# Reading a nanobody interface on a putative pre-16S rRNA nuclease

The surface this nanobody covers is built around a β-strand of its target, a putative pre-16S rRNA nuclease from the Terrabacteria group. The strand offers backbone hydrogen bonds and nonpolar packing, while nearby helices add polar and charged groups. All structures and outcomes here are computed rather than measured, with each effect judged by comparing predicted interfaces.

Target sequence: MPYYAALGLDVGRRRIGVAGCDRLGITVQGLTTIVRRDFASDVAAISAIAKERQVELLVIGLPYSMDGSLGSQAKQTQRFATRLSKALQLPITYVDERLTSFEAEEMIKAEGRSPSRDKGAIDRKAAALILQQWLDEQREPRRFGSTQH

Starting nanobody: QVQLVESGGGLVQPGGSLRLSCAASGFDPRILILGWFRQDPGKEREFVAALNLLEDSTAYADSVKGRFTISRDNAKNTLYLQMNNPKPEDTAVYYCARSLISASEYKASYMNYWGQGTQVTVSS

The central stretch of the target runs from Pro91 to Tyr94. In the binder's CDR3 loop, Leu100 and Ser102 hydrogen-bond through their backbones to target Thr93 and Ile92, respectively. Binder Ile101 lies against target Tyr4, Leu57 and Pro91, and binder Ala103 and Tyr110 also touch that proline. In CDR2, Leu54 meets target Gln78 and Tyr94, while Glu55 bonds to target Thr82. In CDR1, Leu32 rests on target Tyr94 and Arg30 forms a salt bridge with target Glu137.

Each mutant is compared with its parent, the best design so far. All edits are to the binder.

## 1. p.Leu54Phe and p.Leu100Ser

For this binder, p.Leu54Phe with p.Leu100Ser is predicted to help binding. The larger ring at 54 keeps target Gln78 and Tyr94, reaches Leu62 and Leu70, and comes with a backbone hydrogen bond to Gln78. Ser100 retains the bond to target Thr93, which uses its backbone. The pose shifts, and neither edit can be credited alone. Both carry forward.

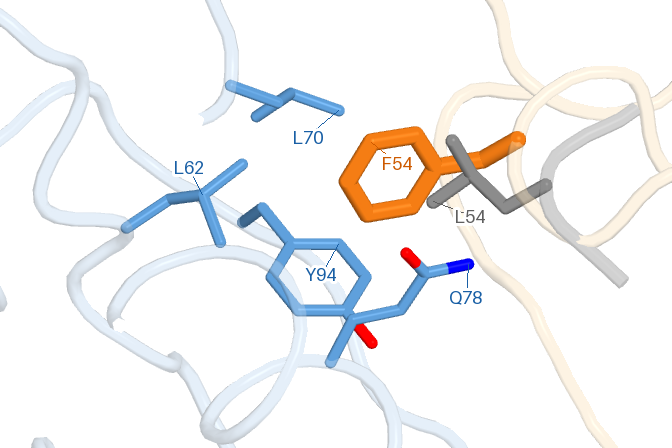
The p.Leu54Phe site, with the old side chain gray, the new one orange, and target Leu62, Leu70, Gln78 and Tyr94 blue. Only one of the repeated predictions is pictured each time, with dashes for its possible hydrogen bonds; some don't hold up in repeat predictions, and the text doesn't count them.

## 2. p.Phe54Asn and p.Ala103Ile

Given p.Phe54Asn and p.Ala103Ile, the mutant is expected to bind far less well than the parent. Asn54 gives up the target leucines but hydrogen-bonds to Gln78, Thr82 and Tyr94, while binder Glu55 loses its bond to Thr82. Ile103 still touches target Pro91, though its branched bulk may contribute to the shifted pose. New hydrogen bonds alone do not guarantee a better design.

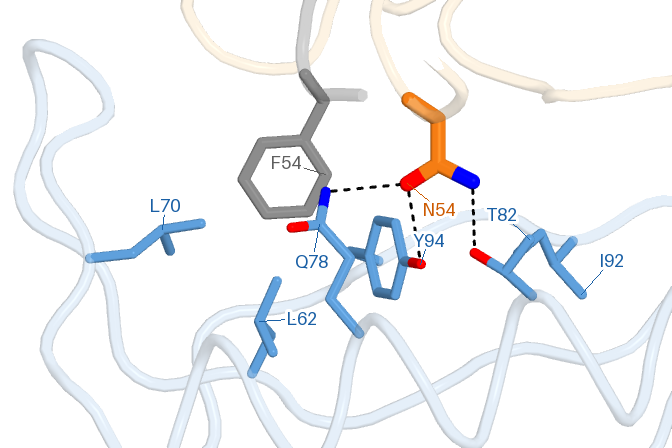
The p.Phe54Asn site among target Leu62, Leu70, Gln78, Thr82 and Tyr94.

## 3. p.Phe54Gln

With p.Phe54Gln introduced, predicted affinity rises. Glutamine still lies against target Gln78 and Tyr94 and now hydrogen-bonds to the tyrosine. The binder repositions, losing the target leucines and the contact between its Glu55 and target Thr82. A long amide that can both pack and bond seems to suit this partly polar site. This mutant becomes the parent.

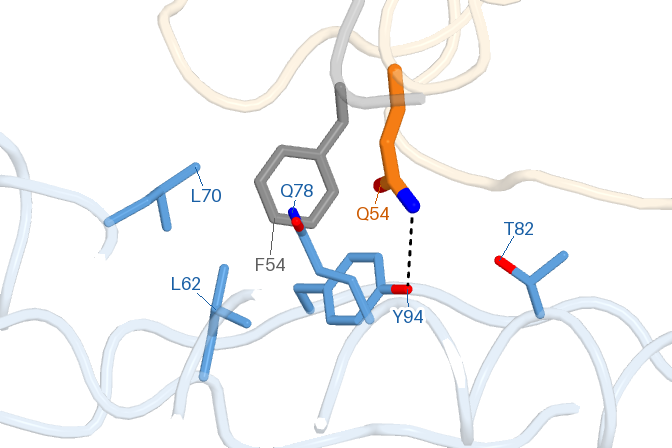
The p.Phe54Gln site with target Leu62, Leu70, Gln78, Thr82 and Tyr94.

## 4. p.Ala103Gly and p.Glu105Asp

Modelled binding after p.Ala103Gly and p.Glu105Asp is on par with the parent's. Lacking alanine's methyl group, Gly103 only grazes target Pro91 and Ser85, and position 105 has no stable contact before or after. Binder Gln54 gains a hydrogen bond to target Gln78, and binder Glu55 reaches target Thr82 and Lys86, perhaps offsetting the lighter packing. The parent stays.

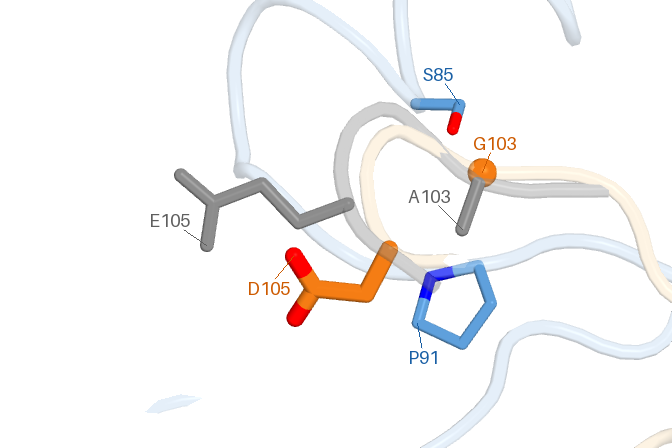
The edits p.Ala103Gly and p.Glu105Asp, shown with target Ser85 and Pro91.

## 5. p.Ser102Trp

The edit p.Ser102Trp is predicted to hinder binding. Tryptophan keeps the backbone pairing with target Ile92 and spreads over helix residues Thr82, Ser85 and Lys86. However, the pose changes: binder Ile101 leaves target Leu57, and binder Ser109 loses a backbone hydrogen bond to target Tyr4. Making room for the indole probably unseats the rest of CDR3, and the edit is dropped.

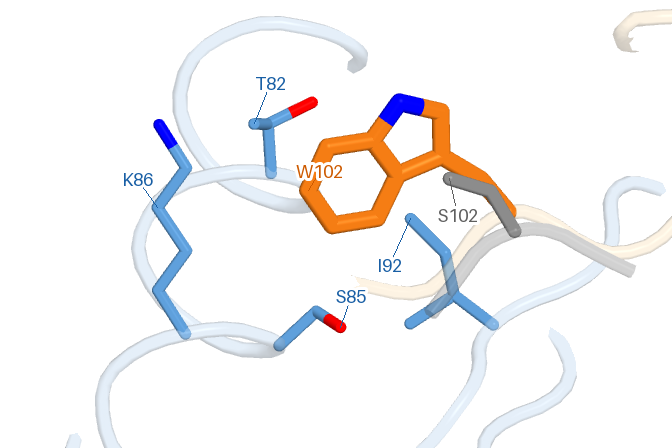
The p.Ser102Trp site beside target Thr82, Ser85, Lys86 and Ile92.

## 6. p.Leu32Arg and p.Ile101Leu

Given p.Leu32Arg and p.Ile101Leu, expected binding falls far short of the parent's. Arg32 trades packing against target Tyr94 for a hydrogen bond to Tyr64. In the altered pose, Leu101 keeps target Tyr4 and Leu57 but meets Thr93 instead of Pro91. Each edit removes a nonpolar contact with the central stretch, so either could be responsible.

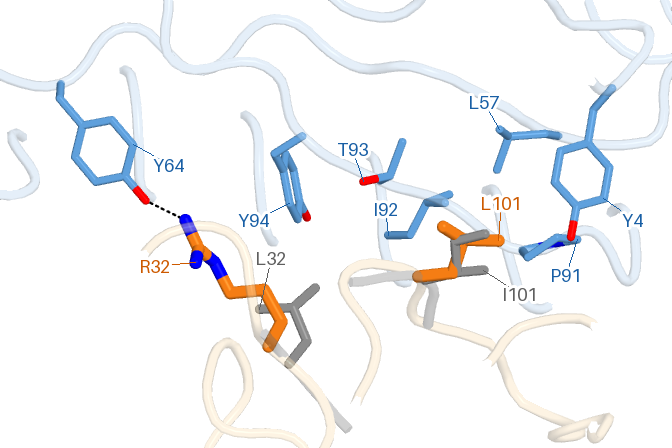
The edits p.Ile101Leu and p.Leu32Arg with target Tyr4, Leu57, Tyr64 and Pro91 through Tyr94.

## 7. p.Ile101Leu and p.Tyr110Ser

With p.Ile101Leu and p.Tyr110Ser introduced, computed affinity falls sharply. Leu101 merely brushes the patch that isoleucine occupies, and Ser110 loses the contact tyrosine makes with target Pro91. Binder Ala103 also leaves that proline as the pose moves. New CDR1 contacts with target Tyr64, Tyr94 and Val95 apparently cannot replace the cluster around Pro91.

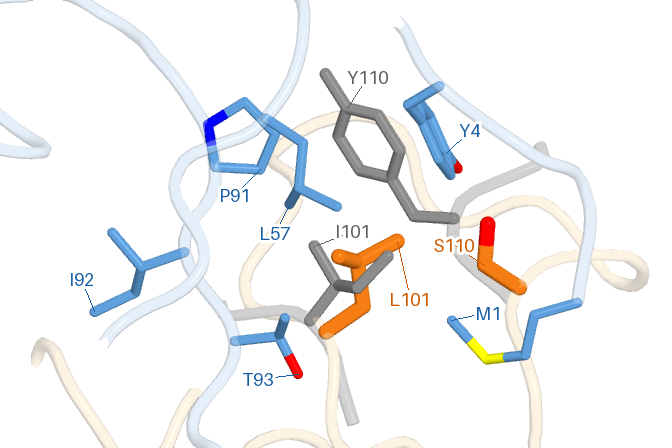
The edits p.Ile101Leu and p.Tyr110Ser near target Tyr4, Leu57 and Pro91 through Thr93.

## 8. p.Ala103Ile

Predicted binding after p.Ala103Ile is much worse than the parent's. Although larger, isoleucine makes only glancing contact with target Pro91. The binder shifts, separating its Ile101 from target Leu57 and its Tyr110 from Pro91, and breaking its Ser109 bond to target Tyr4. Position 103 seems to have little room. This edit alone could account for mutant 2, leaving the effect of Asn54 unresolved.

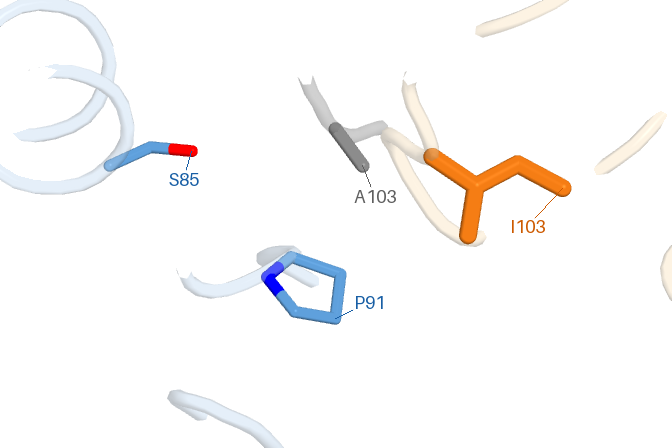
The p.Ala103Ile site next to target Ser85 and Pro91.

## 9. p.Ser102Ala and p.Ala103Gly

Together, p.Ser102Ala and p.Ala103Gly are predicted to help binding. Ala102 preserves the backbone pairing with target Ile92, while Gly103 skims Ser85 and Pro91. As the pose adjusts, binder Gln54 bonds to target Gln78, and binder Glu55 rests on target Thr82 and forms a salt bridge with Lys86. Mutant 4 gains these same contacts without improving, which hints at a role for Ala102, though no mutant isolates it. Both edits enter the parent.

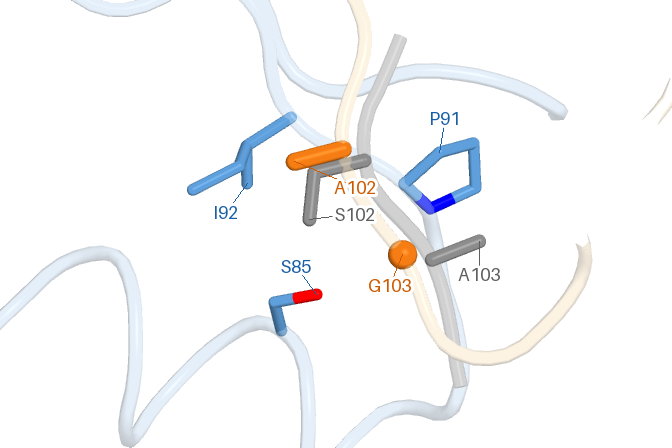
The edits p.Ser102Ala and p.Ala103Gly with target Ser85, Pro91 and Ile92.

## 10. p.Arg30Lys and p.Ile101Glu

Given p.Arg30Lys and p.Ile101Glu, the mutant is expected to trail the parent badly in binding. In the parent, Arg30 engages target Glu137 and Phe144, and Ile101 covers target Leu57 and Pro91. The mutant cannot be placed reliably, so there are no new contacts to interpret. Putting a carboxylate on a nonpolar patch is a plausible cause, since charged groups resist losing their water.

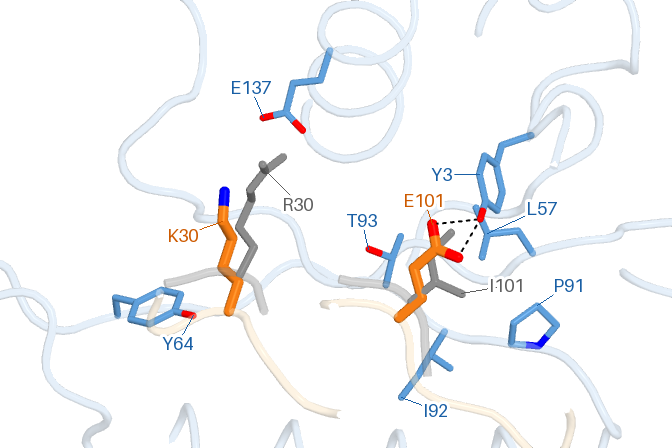
The edits p.Ile101Glu and p.Arg30Lys, with target residues including Leu57, Pro91 and Glu137.

## 11. p.Leu32Val and p.Glu55Asp

With p.Leu32Val and p.Glu55Asp introduced, modelled affinity drops steeply. Both edits keep the chemistry but shorten the side chain by one carbon. Val32 no longer reaches target Tyr94, and Asp55 misses target Thr82 and Lys86. Binder Gln54 also loses its hold on target Gln78 and Thr82. Reach appears to matter, although the two effects cannot be separated.

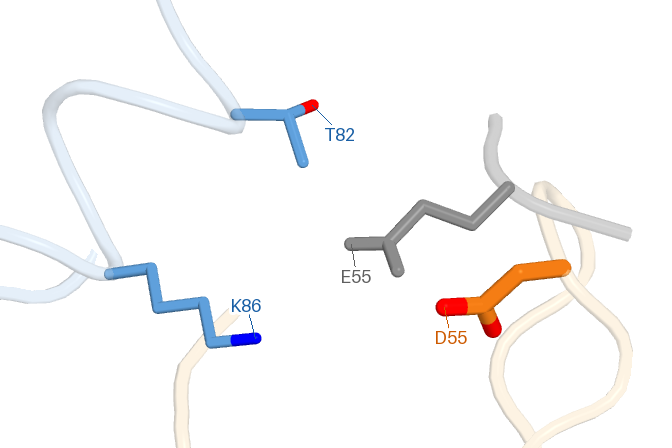
The p.Glu55Asp site with target Thr82 and Lys86.

## 12. p.Gln54Ser and p.Asn112His

Computed binding after p.Gln54Ser and p.Asn112His is worse than the parent's. Serine is polar but seems too short to maintain glutamine's hydrogen bonds to target Gln78, Thr82 and Tyr94. His112, unlike the asparagine, touches target Met1, and binder Ile101 regains target Tyr4. These additions presumably count for less than the lost network.

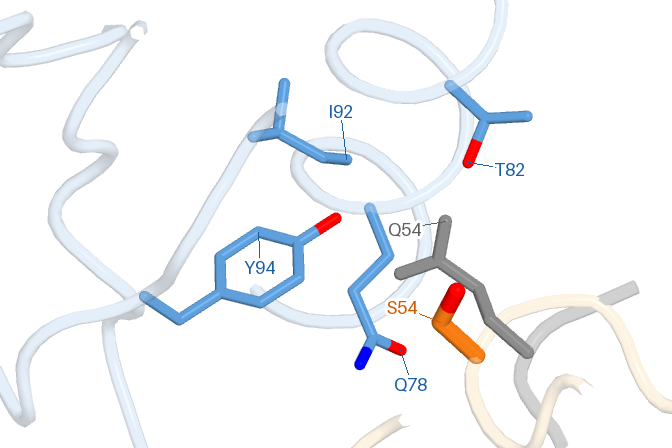
The p.Gln54Ser site with target Gln78, Thr82, Ile92 and Tyr94.

## 13. p.Glu55Asp and p.Tyr110Phe

For this binder, p.Glu55Asp with p.Tyr110Phe is predicted to hinder binding. Phe110 lies against target Tyr4 and Pro91 as tyrosine does, so those contacts need no hydroxyl. Asp55 again loses target Thr82 and Lys86, and neighbouring binder Gln54 loosens as the pose changes. The shorter acid is the likelier cause.

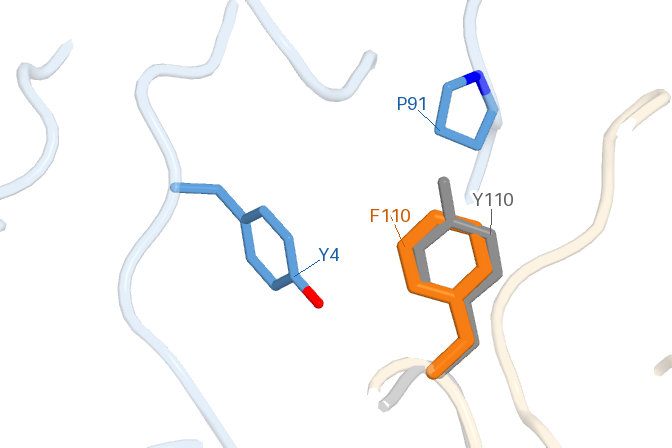
The p.Tyr110Phe site beside target Tyr4 and Pro91.

## 14. p.Arg30Lys and p.Leu32Val

Given p.Arg30Lys and p.Leu32Val, the mutant is expected to bind far more weakly than the parent. Lys30 keeps the salt bridge to target Glu137 but lacks arginine's contact with Phe144. Val32 again loses target Tyr94, and binder Gln54 loses its bond to target Gln78. The large drop shared with mutant 11 points toward valine, without clearing lysine.

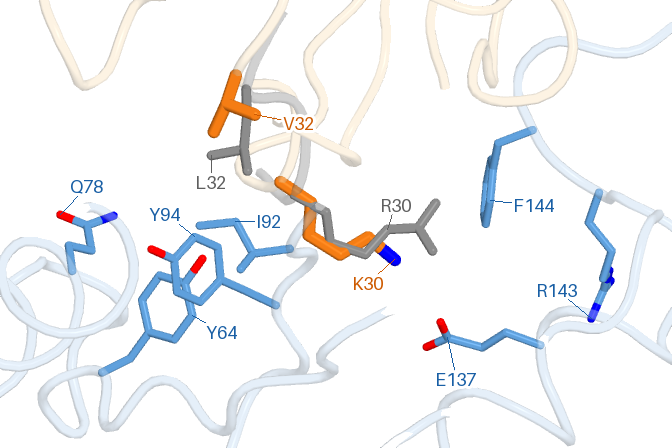
The edits p.Arg30Lys and p.Leu32Val, with target residues including Tyr94, Glu137 and Phe144.

## 15. p.Gln54Leu

With p.Gln54Leu restoring the starting residue, predicted affinity falls. Leucine nestles against target Thr82, Ile92 and Tyr94, but its side chain cannot hydrogen-bond, and binder Glu55 slips off Thr82. Because leucine and glutamine are similar in size, this single edit suggests that the amide itself is valuable. The parent is retained.

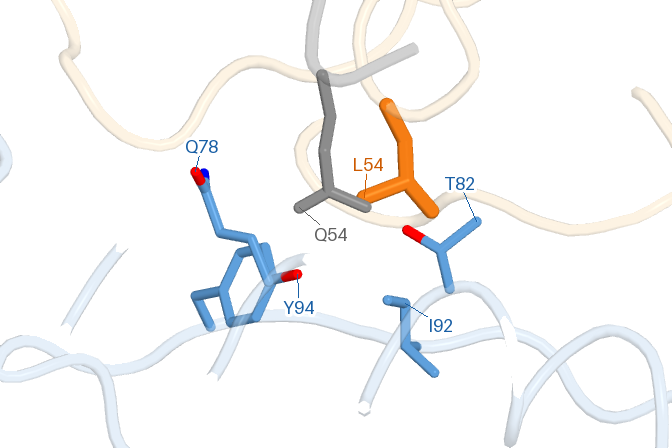
The p.Gln54Leu site among target Gln78, Thr82, Ile92 and Tyr94.

## What this target wants from a binder

The best design is mutant 9, which is predicted to bind far better than the start and has a confidently modelled interface. It carries p.Leu54Gln, p.Leu100Ser, p.Ser102Ala and p.Ala103Gly.

Final nanobody: QVQLVESGGGLVQPGGSLRLSCAASGFDPRILILGWFRQDPGKEREFVAALNLQEDSTAYADSVKGRFTISRDNAKNTLYLQMNNPKPEDTAVYYCARSSIAGSEYKASYMNYWGQGTQVTVSS

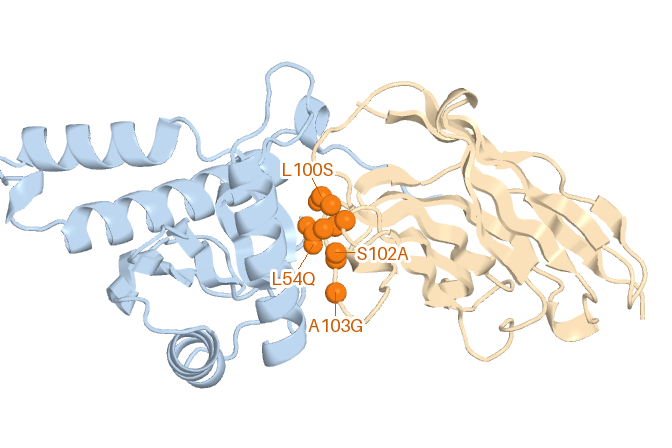
The whole final complex, with the target pale blue, the binder pale orange, and side chains that differ from the start as orange spheres.

In CDR3, the predictions favor backbone bonds from positions 100 and 102 to target Thr93 and Ile92, with small residues at 102 and 103. They favor isoleucine at 101 over target Leu57 and Pro91, and probably an aromatic ring at 110 against target Tyr4 and Pro91.

In CDR2, they favor long polar side chains: glutamine at 54 to link target Gln78, Thr82 and Tyr94, and glutamate at 55 to reach target Lys86. In CDR1, they favor leucine at 32 against target Tyr94 and arginine at 30 beside target Glu137 and Phe144.

Single edits argue against bulk at 102 or 103 and against a purely nonpolar side chain at 54. Paired edits argue, less directly, against charge or altered shape at 32 and 101, and against shortening 55. On this surface, the predictions favor matching reach and shape as well as chemistry.